Q: What is the target, and where does the binder sit?

A: The target is HxlR, a bacterial helix-turn-helix transcriptional activator. The binder, a nanobody, is modelled against a site made of helices, strands and a proline-rich loop.

Q: The target sequence is: MDTKKGDLMENKDSLFGKCPYFTAQKVFSGKWSILIMYHLNEGPLRYGELQRRMDDITQATLTKQLRMLEDFRLVSRHVYSEIPPKVEYSLTDLGKAFNPVLEEFRIWGDKYIESIKNK

The starting nanobody is: EVQLVESGGGLVQPGGSLTLSCAASGFTGIFESMAWYRQAPGKKRELVAYIFIDGDTNYMKSVKGRFTISRDNAKNSVYLQMNSLRAEDTAVYYCAAFDGLRKLDYWGQGTLVTVSS

Modelled complex:
């Protein structure tokens, strides 16, 4: 199994799966990856709900970013048999394990935001 | 006003093929999901196939391998390619779409497909 879509743990980069910093950088390489993780941390969201929480994201971009996080097994997609069928996105257990890192991003982010206000 | 309009229905012989189309008007954006349903006389409406904004698809068992759903997001359109048609595929086919942003469902008026000799 060497396809790079779906639930793959390996890819073609020589450091992926070997260097934790390189691996994490690759996993969170999307422009919106951190914000998607942040919004899903509060619970499952439908596609439209997630889009509304992220100003200026295009549907094409959101779709690509969700697919990427799903391929890295951080986000799961759940189909509900409604009329018409609807989809929800949620964090996997591995995705939830990012929560302490997300909190450190917030702390550092607050410091950085404050620093640019004092110029 | 958002409207879904189906087309492509008609009379076809067993083993034949048809392509159904459904186009939305009055909608800005991309539907989160789009689907085809069908209802035969005296039967409940049933889900035939659906396709999500990311291109993922699903089919009812009796049509898998014979029917293909696809979408064109730029035209807000969904299609159903029906091959190897059988008498049991005779039904009114309905297009449905879900606008996840407004949490609204839309339905077309239906197009009749008749499979008979």
């Amino acid at each position: 199994m060497d396809t790079k879509k779906g639930d793959l743990m390996e890819n073609k980069d020589s450091l992926f799966g070997k260097c934790p910093y390189f691996t994490a950088q690759k996993v969170f390489s999307g422009k919106w990856s951190i914000l998607i993780m942040y919004h899903l941390n509060e619970g499952p969201l439908r596609y439209g709900e997630l889009q509304r929480r992220m100003d200026d994201i295009t549907q094409a971009t959101l779709t690509k970013q969700l697919r990427m996080l799903e391929d890295f097994r951080l986000v799961s997609r759940h189909v509900y048999s409604e009329i018409p069928p609807k989809v929800e996105y949620s964090l996997t257990d591995l995705g939830k394990a990012f929560n302490p890192v997300l909190e450190e991003f917030r702390i550092w982010g607050d410091k950085y935001i404050e620093s640019i206000k004092n110029k | 006003e958002v409207q879904l309009v189906e087309s492509g229905g008609g009379l076809v012989q067993p083993g034949g093929s048809l392509t159904l189309s459904c186009a939305a008007s009055g909608f800005t954006g991309i539907f989160e999901s789009m689907a085809w349903y069908r209802q035969a006389p005296g039967k409940k409406r049933e889900l035939v196939a659906y396709i999500f904004i990311d291109g993922d698809t699903n089919y009812m068992k009796s049509v898998k391998g014979r029917f293909t759903i696809s979408r064109d997001n730029a035209k807000n359109s969904v299609y159903l390619q029906m091959n190897s048609l059988r008498a049991e595929d005779t039904a009114v086919y309905y297009c449905a779409a879900f606008d996840g942003l407004r949490k609204l469902d839309y339905w077309g008026q239906g197009t009749l497909v008749t499979v008979s000799s």

How should I read the results?

A: All structures and binding changes are computed, and none is confirmed by measurement. Numbering is sequential along each chain, not by an antibody scheme. Each design is built on, and compared with, the best so far, called the baseline.

Q: Is S33D likely to reinforce the interaction?

A: No, it likely undermines it. Ser33 in CDR1 hydrogen-bonds to the backbone of target Pro85. Aspartate cannot donate such a bond, which may explain the loss, though the variant's pose is uncertain.

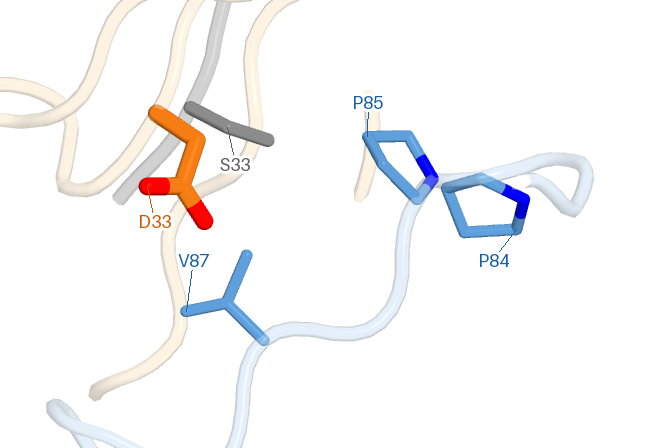
S33D is shown with the old side chain gray, the new one orange, and target Pro84, Pro85 and Val87 blue. Only one of the repeated predictions is pictured each time, with dashes for its possible hydrogen bonds; the discussion ignores those that don't recur across predictions.

Q: Does L101E bring about stronger binding?

A: No, predicted binding weakens. Leu101 in CDR3 rests against target Arg52 and hydrogen-bonds to it through its own backbone. Glutamate cannot be placed reliably, but an opposite charge seems a poor replacement for that packing.

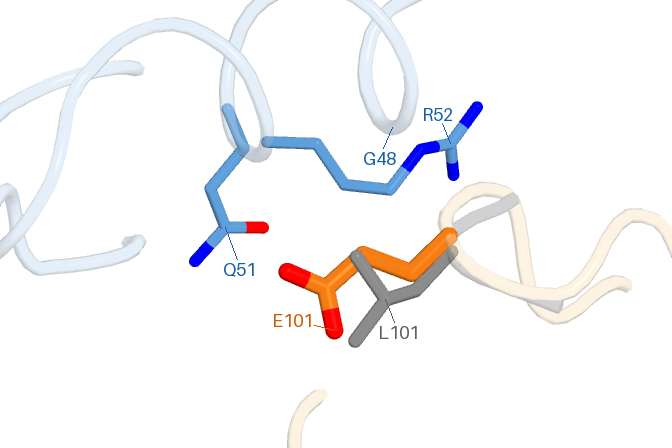
L101E is overlaid on the baseline pose beside target Gly48, Gln51 and Arg52.

Q: True or false: with E32Y, the nanobody binds less well than the baseline.

A: True, by prediction. Glu32 in CDR1 lies against target Tyr47 and hydrogen-bonds to the Gly48 backbone. Tyrosine's position is unresolved, but its ring may not reproduce that bond.

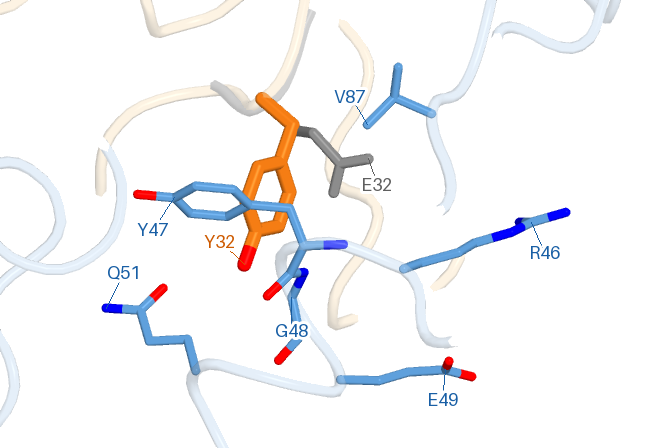
E32Y is laid onto the baseline pose near target Arg46, Tyr47 and Gly48.

Q: Should E32Q go into affinity maturation?

A: No, it is expected to undermine binding. Glutamine is about the size of the glutamate that meets target Tyr47 and Gly48, so the negative charge may matter. There is no dependable pose to confirm this.

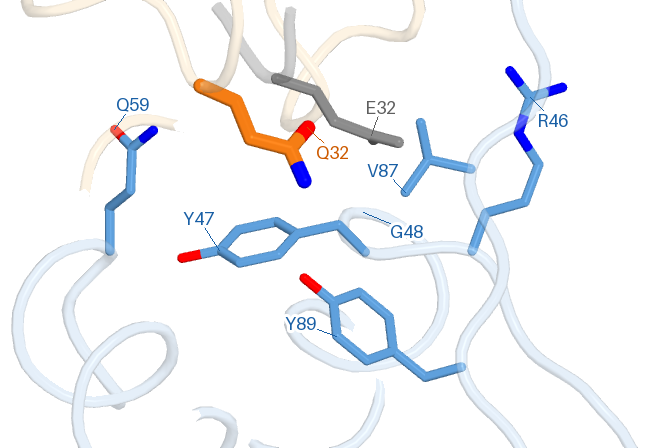
E32Q appears with target Arg46, Tyr47, Gly48 and Gln59.

Q: Is it correct that Y50F outperforms the baseline?

A: No, it is predicted to underperform. Tyr50 in CDR2 contacts target Val79 and Pro85. Phenylalanine lacks only the hydroxyl, yet its placement is uncertain, and the old contacts do not explain the loss.

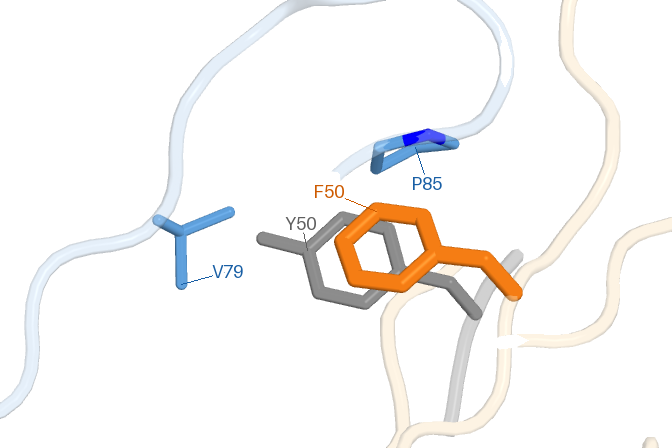
Y50F is shown beside target Val79 and Pro85.

Q: Is L101W likely to reinforce the interaction?

A: No, it likely weakens it. Tryptophan may be too bulky for the spot leucine occupies against target Arg52, although the model does not settle where it goes.

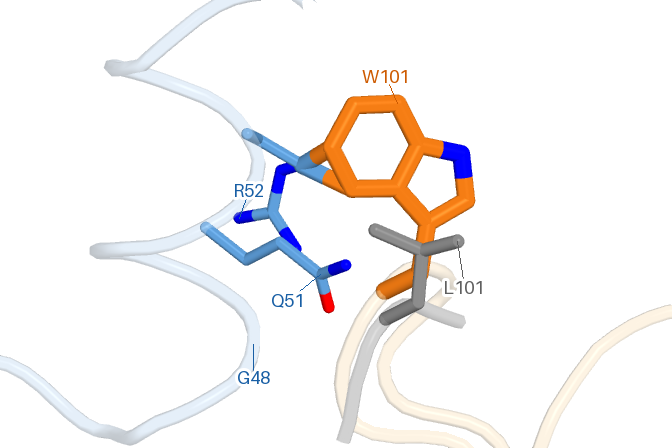
L101W appears with target Gly48, Gln51 and Arg52.

Q: Does K103D bring about stronger binding?

A: Yes, stronger binding is predicted, and this becomes the baseline. Lys103 in CDR3 forms a salt bridge with target Glu49 but sits near the positive Arg52. Aspartate bridges to target Arg46 instead, and relief of the repulsion plausibly helps. Elsewhere, binder Leu101 gains packing with target Gln51, while binder Asp56 loses packing with target Arg77.

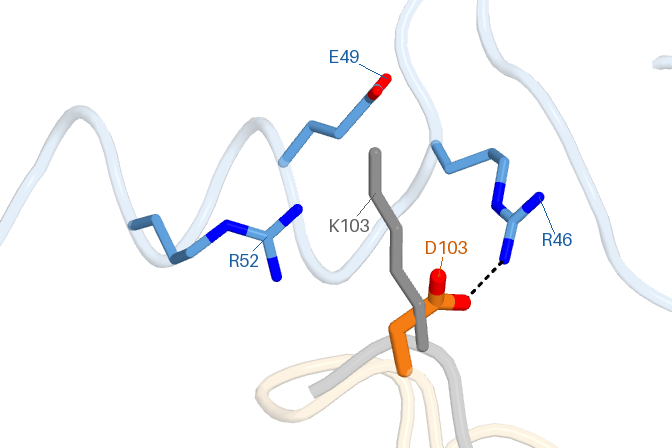
K103D is shown among target Arg46, Glu49 and Arg52.

Q: True or false: A35L+I53W+F98D binds less well than the baseline.

A: True, predicted binding is far weaker. Binder Ala35 only grazes target Pro84 and Pro85, Ile53 in CDR2 meets target Tyr47 and Gln59, and Phe98 in CDR3 covers target Pro84 and Lys86. The new contacts are unclear, and this design cannot apportion the blame.

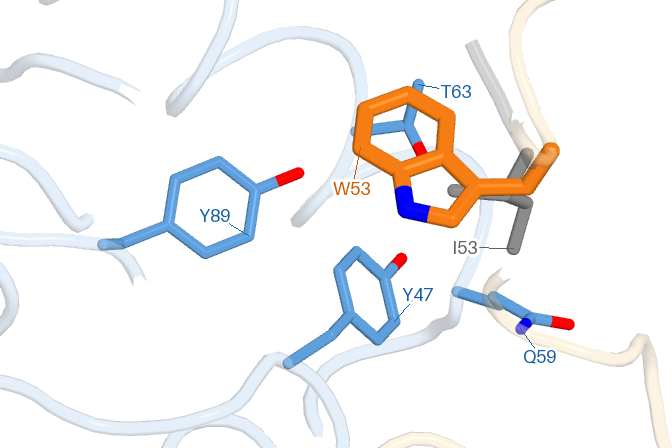
I53W is shown near target Tyr47, Gln59, Thr63 and Tyr89.

Q: Should F52D+F98W+L101T go into affinity maturation?

A: No, it is expected to undermine binding severely. In this baseline, Phe52 in CDR2 nestles against target Tyr47, Val87 and Tyr89. Altering it along with binder Phe98 and Leu101 may disturb three packing patches, but no trustworthy pose emerges.

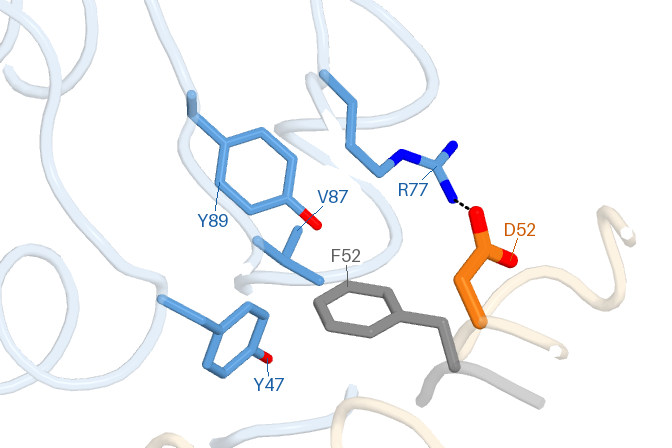
F52D appears with target Tyr47, Arg77, Val87 and Tyr89.

Q: Is it correct that D54I outperforms the baseline?

A: No, it underperforms in the prediction. Asp54 in CDR2 forms salt bridges with target Arg67 and Arg77, despite the nearby Glu70. Isoleucine instead packs against target Thr63, Arg77 and Tyr89, and binder Asp56 regains its packing. Those contacts apparently do not repay the lost salt bridges.

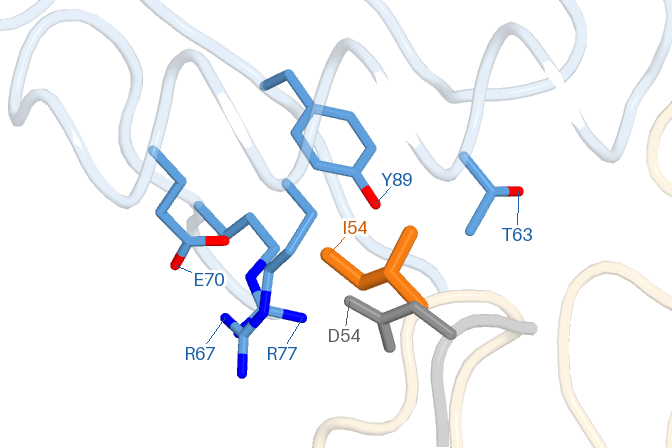
D54I is shown among target Thr63, Arg67, Glu70, Arg77 and Tyr89.

Q: Is F98E likely to reinforce the interaction?

A: No, it likely undermines it greatly. The ring lying against target Pro84 and Lys86 gives way to a charged group of uncertain position. That patch seems to need nonpolar cover, despite its lysine.

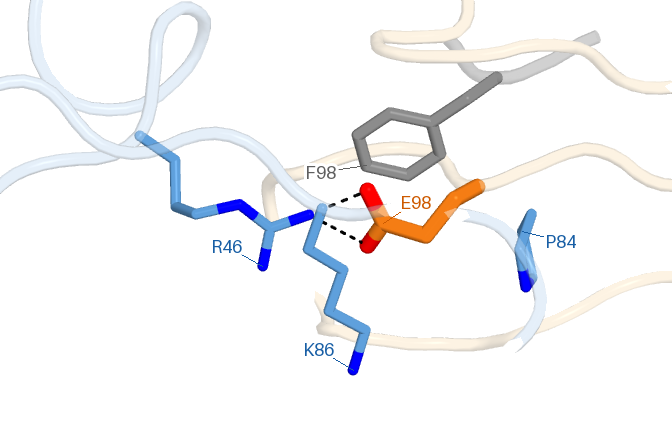
F98E appears beside target Arg46, Pro84 and Lys86.

Q: Does F98D bring about stronger binding?

A: No, predicted binding falls sharply. Aspartate has no reliable placement and presumably also forfeits the ring's packing against target Pro84 and Lys86. This substitution alone could account for the loss with A35L+I53W+F98D.

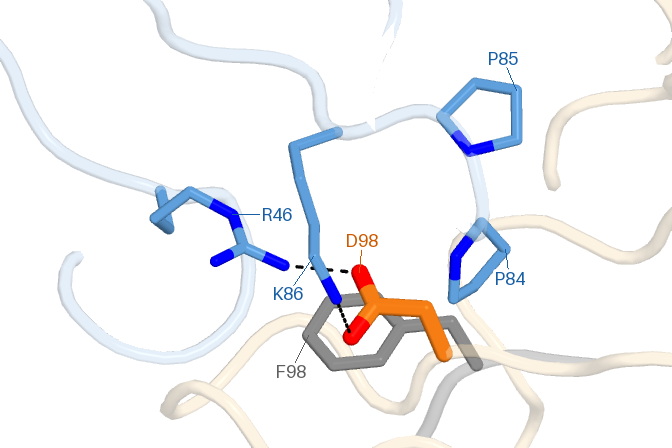
F98D is shown with target Arg46, Pro84, Pro85 and Lys86.

Q: True or false: I53V binds less well than the baseline.

A: True, as modelled. Valine is one carbon smaller and may not reach target Tyr47 and Gln59 as isoleucine does, though its contacts are undetermined.

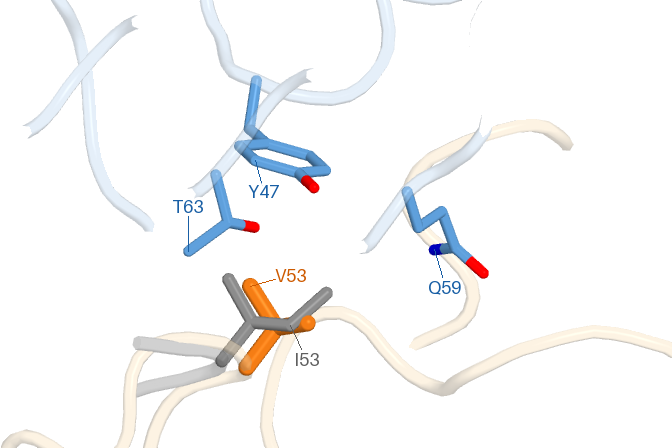
I53V appears near target Tyr47, Gln59 and Thr63.

Q: Should L101D go into affinity maturation?

A: No, it is expected to weaken binding greatly. Leucine now lies against both Gln51 and Arg52 of the target. The variant's pose is doubtful, but as with glutamate, an acid seems unable to replace hydrophobic contact here.

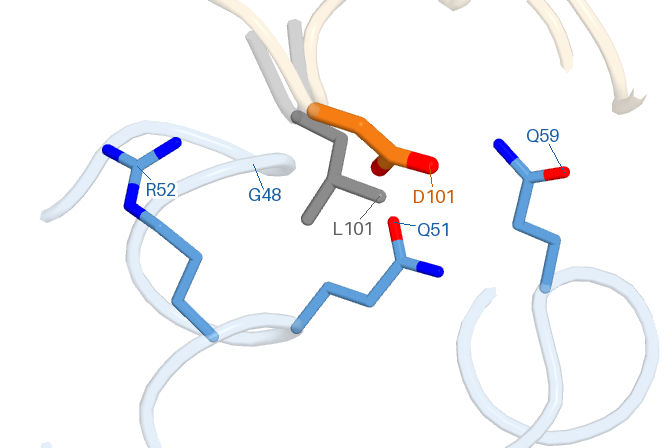
L101D is overlaid on the baseline pose near target Gly48, Gln51 and Arg52.

Q: Is it correct that A96I outperforms the baseline?

A: Yes, it is predicted to bind better and becomes the baseline. Ala96 in CDR3 makes no consistent target contact, whereas isoleucine reaches target Pro84, plausibly extending the hydrophobic interface. Framework Tyr37 also gains a hydrogen bond to the backbone of target Glu82. Meanwhile, binder Ile30 loses packing with target Gln59, and binder Ser33 loses its bond to target Pro85.

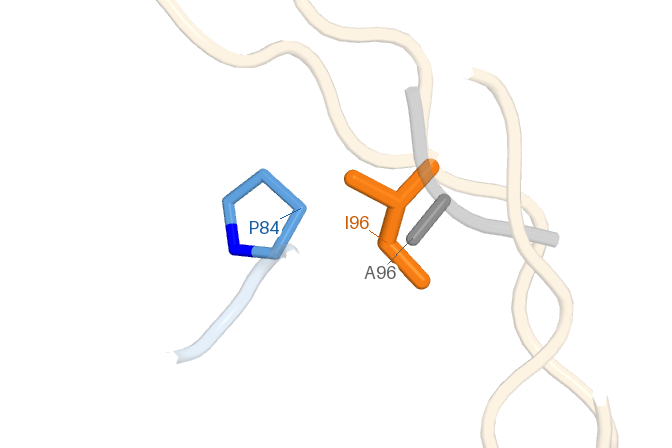
A96I is shown beside target Pro84.

Q: Is F98N likely to reinforce the interaction?

A: No, it likely undermines it badly. Asparagine keeps contact with target Pro84 and hydrogen-bonds to Arg46, but loses the Lys86 packing. Binder Glu32 gains a salt bridge to that arginine and Ser33 recovers its bond, while hydrogen bonds to target Gly48, Gln59 and Glu82 disappear. Even a neutral polar residue seems a poor substitute for the ring.

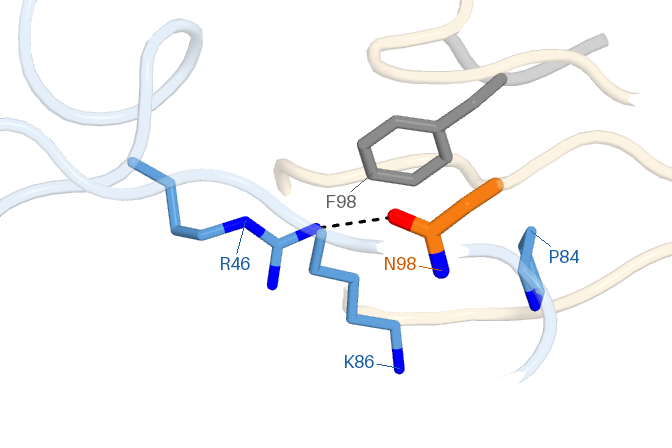
F98N appears with target Arg46, Pro84 and Lys86.

Q: Does I96A+L101D+D105S bring about stronger binding?

A: No, computed binding is much weaker. Binder Ile96 and Asp105 both touch target Pro84, and binder Leu101 meets target Gln51 and Arg52. The new arrangement is unclear, but the design undoes a favorable substitution and repeats an unfavorable one, so it says little about D105S.

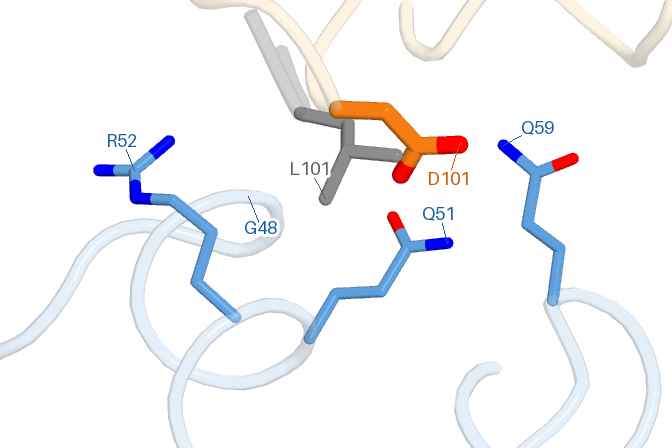
L101D is laid onto the baseline pose beside target Gln51, Arg52 and Gln59.

Q: True or false: I53A binds less well than the baseline.

A: True, and the predicted loss is large. Alanine probably gives up most of the packing against target Tyr47 and Gln59. Its pose is uncertain, but the result fits the milder loss with valine.

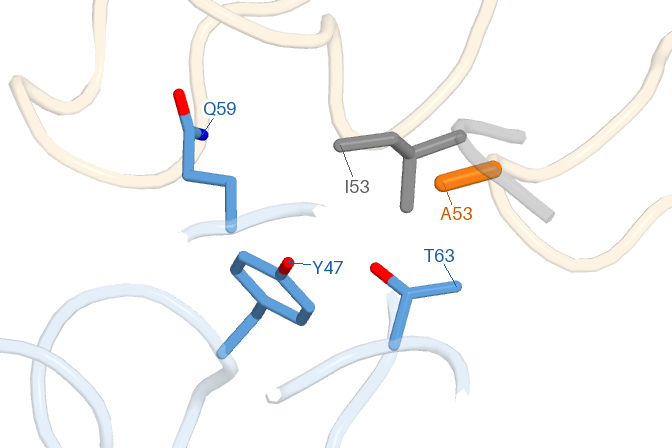
I53A is shown near target Tyr47, Gln59 and Thr63.

Q: Should S33T+L101F+D105S go into affinity maturation?

A: Yes, it is expected to boost binding and becomes the baseline. Where binder Ser33 only brushes target Pro85, threonine hydrogen-bonds to that backbone and packs against Pro84. Binder Phe101 keeps leucine's contacts with target Gln51 and Arg52, while binder Ser105 largely withdraws from target Pro84. Binder Ile30, Tyr37 and Ile96 gain packing with target Gln59, Pro84 and Ile83, respectively. A closer fit may explain the gain, but no single substitution can take the credit.

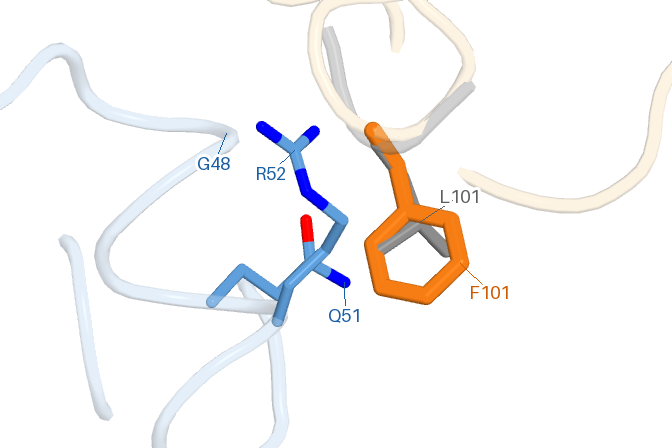
L101F appears with target Gly48, Gln51 and Arg52.

Q: Which design is best overall?

A: The one carrying S33T+A96I+L101F+K103D+D105S. It is predicted to bind far better than the starting nanobody, with moderate confidence in the modelled interface.

Its sequence is: EVQLVESGGGLVQPGGSLTLSCAASGFTGIFETMAWYRQAPGKKRELVAYIFIDGDTNYMKSVKGRFTISRDNAKNSVYLQMNSLRAEDTAVYYCIAFDGFRDLSYWGQGTLVTVSS

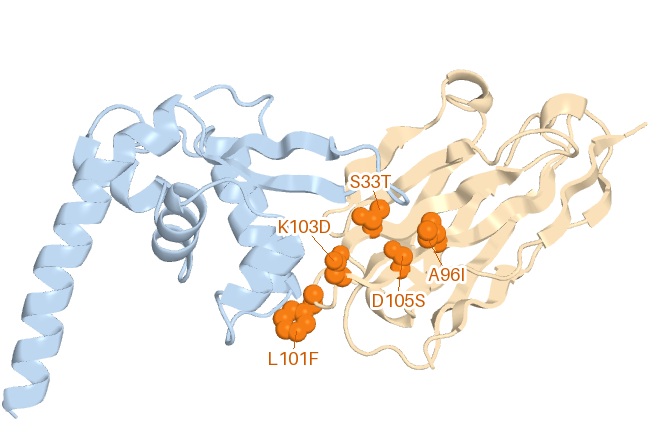
The final complex shows the target pale blue, the binder pale orange, and the substituted side chains as orange spheres.

Q: What does this target want from a binder?

A: The predictions favor hydrophobic cover over the target's Ile83, Pro84 and Pro85 loop, supplied by binder Tyr37, Leu47, Tyr50, Ile96, Phe98 and Trp107, with a small hydrogen-bond donor at position 33. Against the target's helices, they favor glutamate at binder position 32, isoleucine at 53, and leucine or phenylalanine at 101.

Acids suit particular places. Binder Asp54 and Asp56 pair with target Arg77, and aspartate is preferred to lysine at 103, although its salt bridge is not among the final modelled contacts. A nearby positive charge is not enough to justify an acid where a side chain provides hydrophobic packing. The predictions argue against polar residues at binder position 98, acids or tryptophan at 101, smaller side chains at 53, aspartate at 33, and removing the Tyr50 hydroxyl.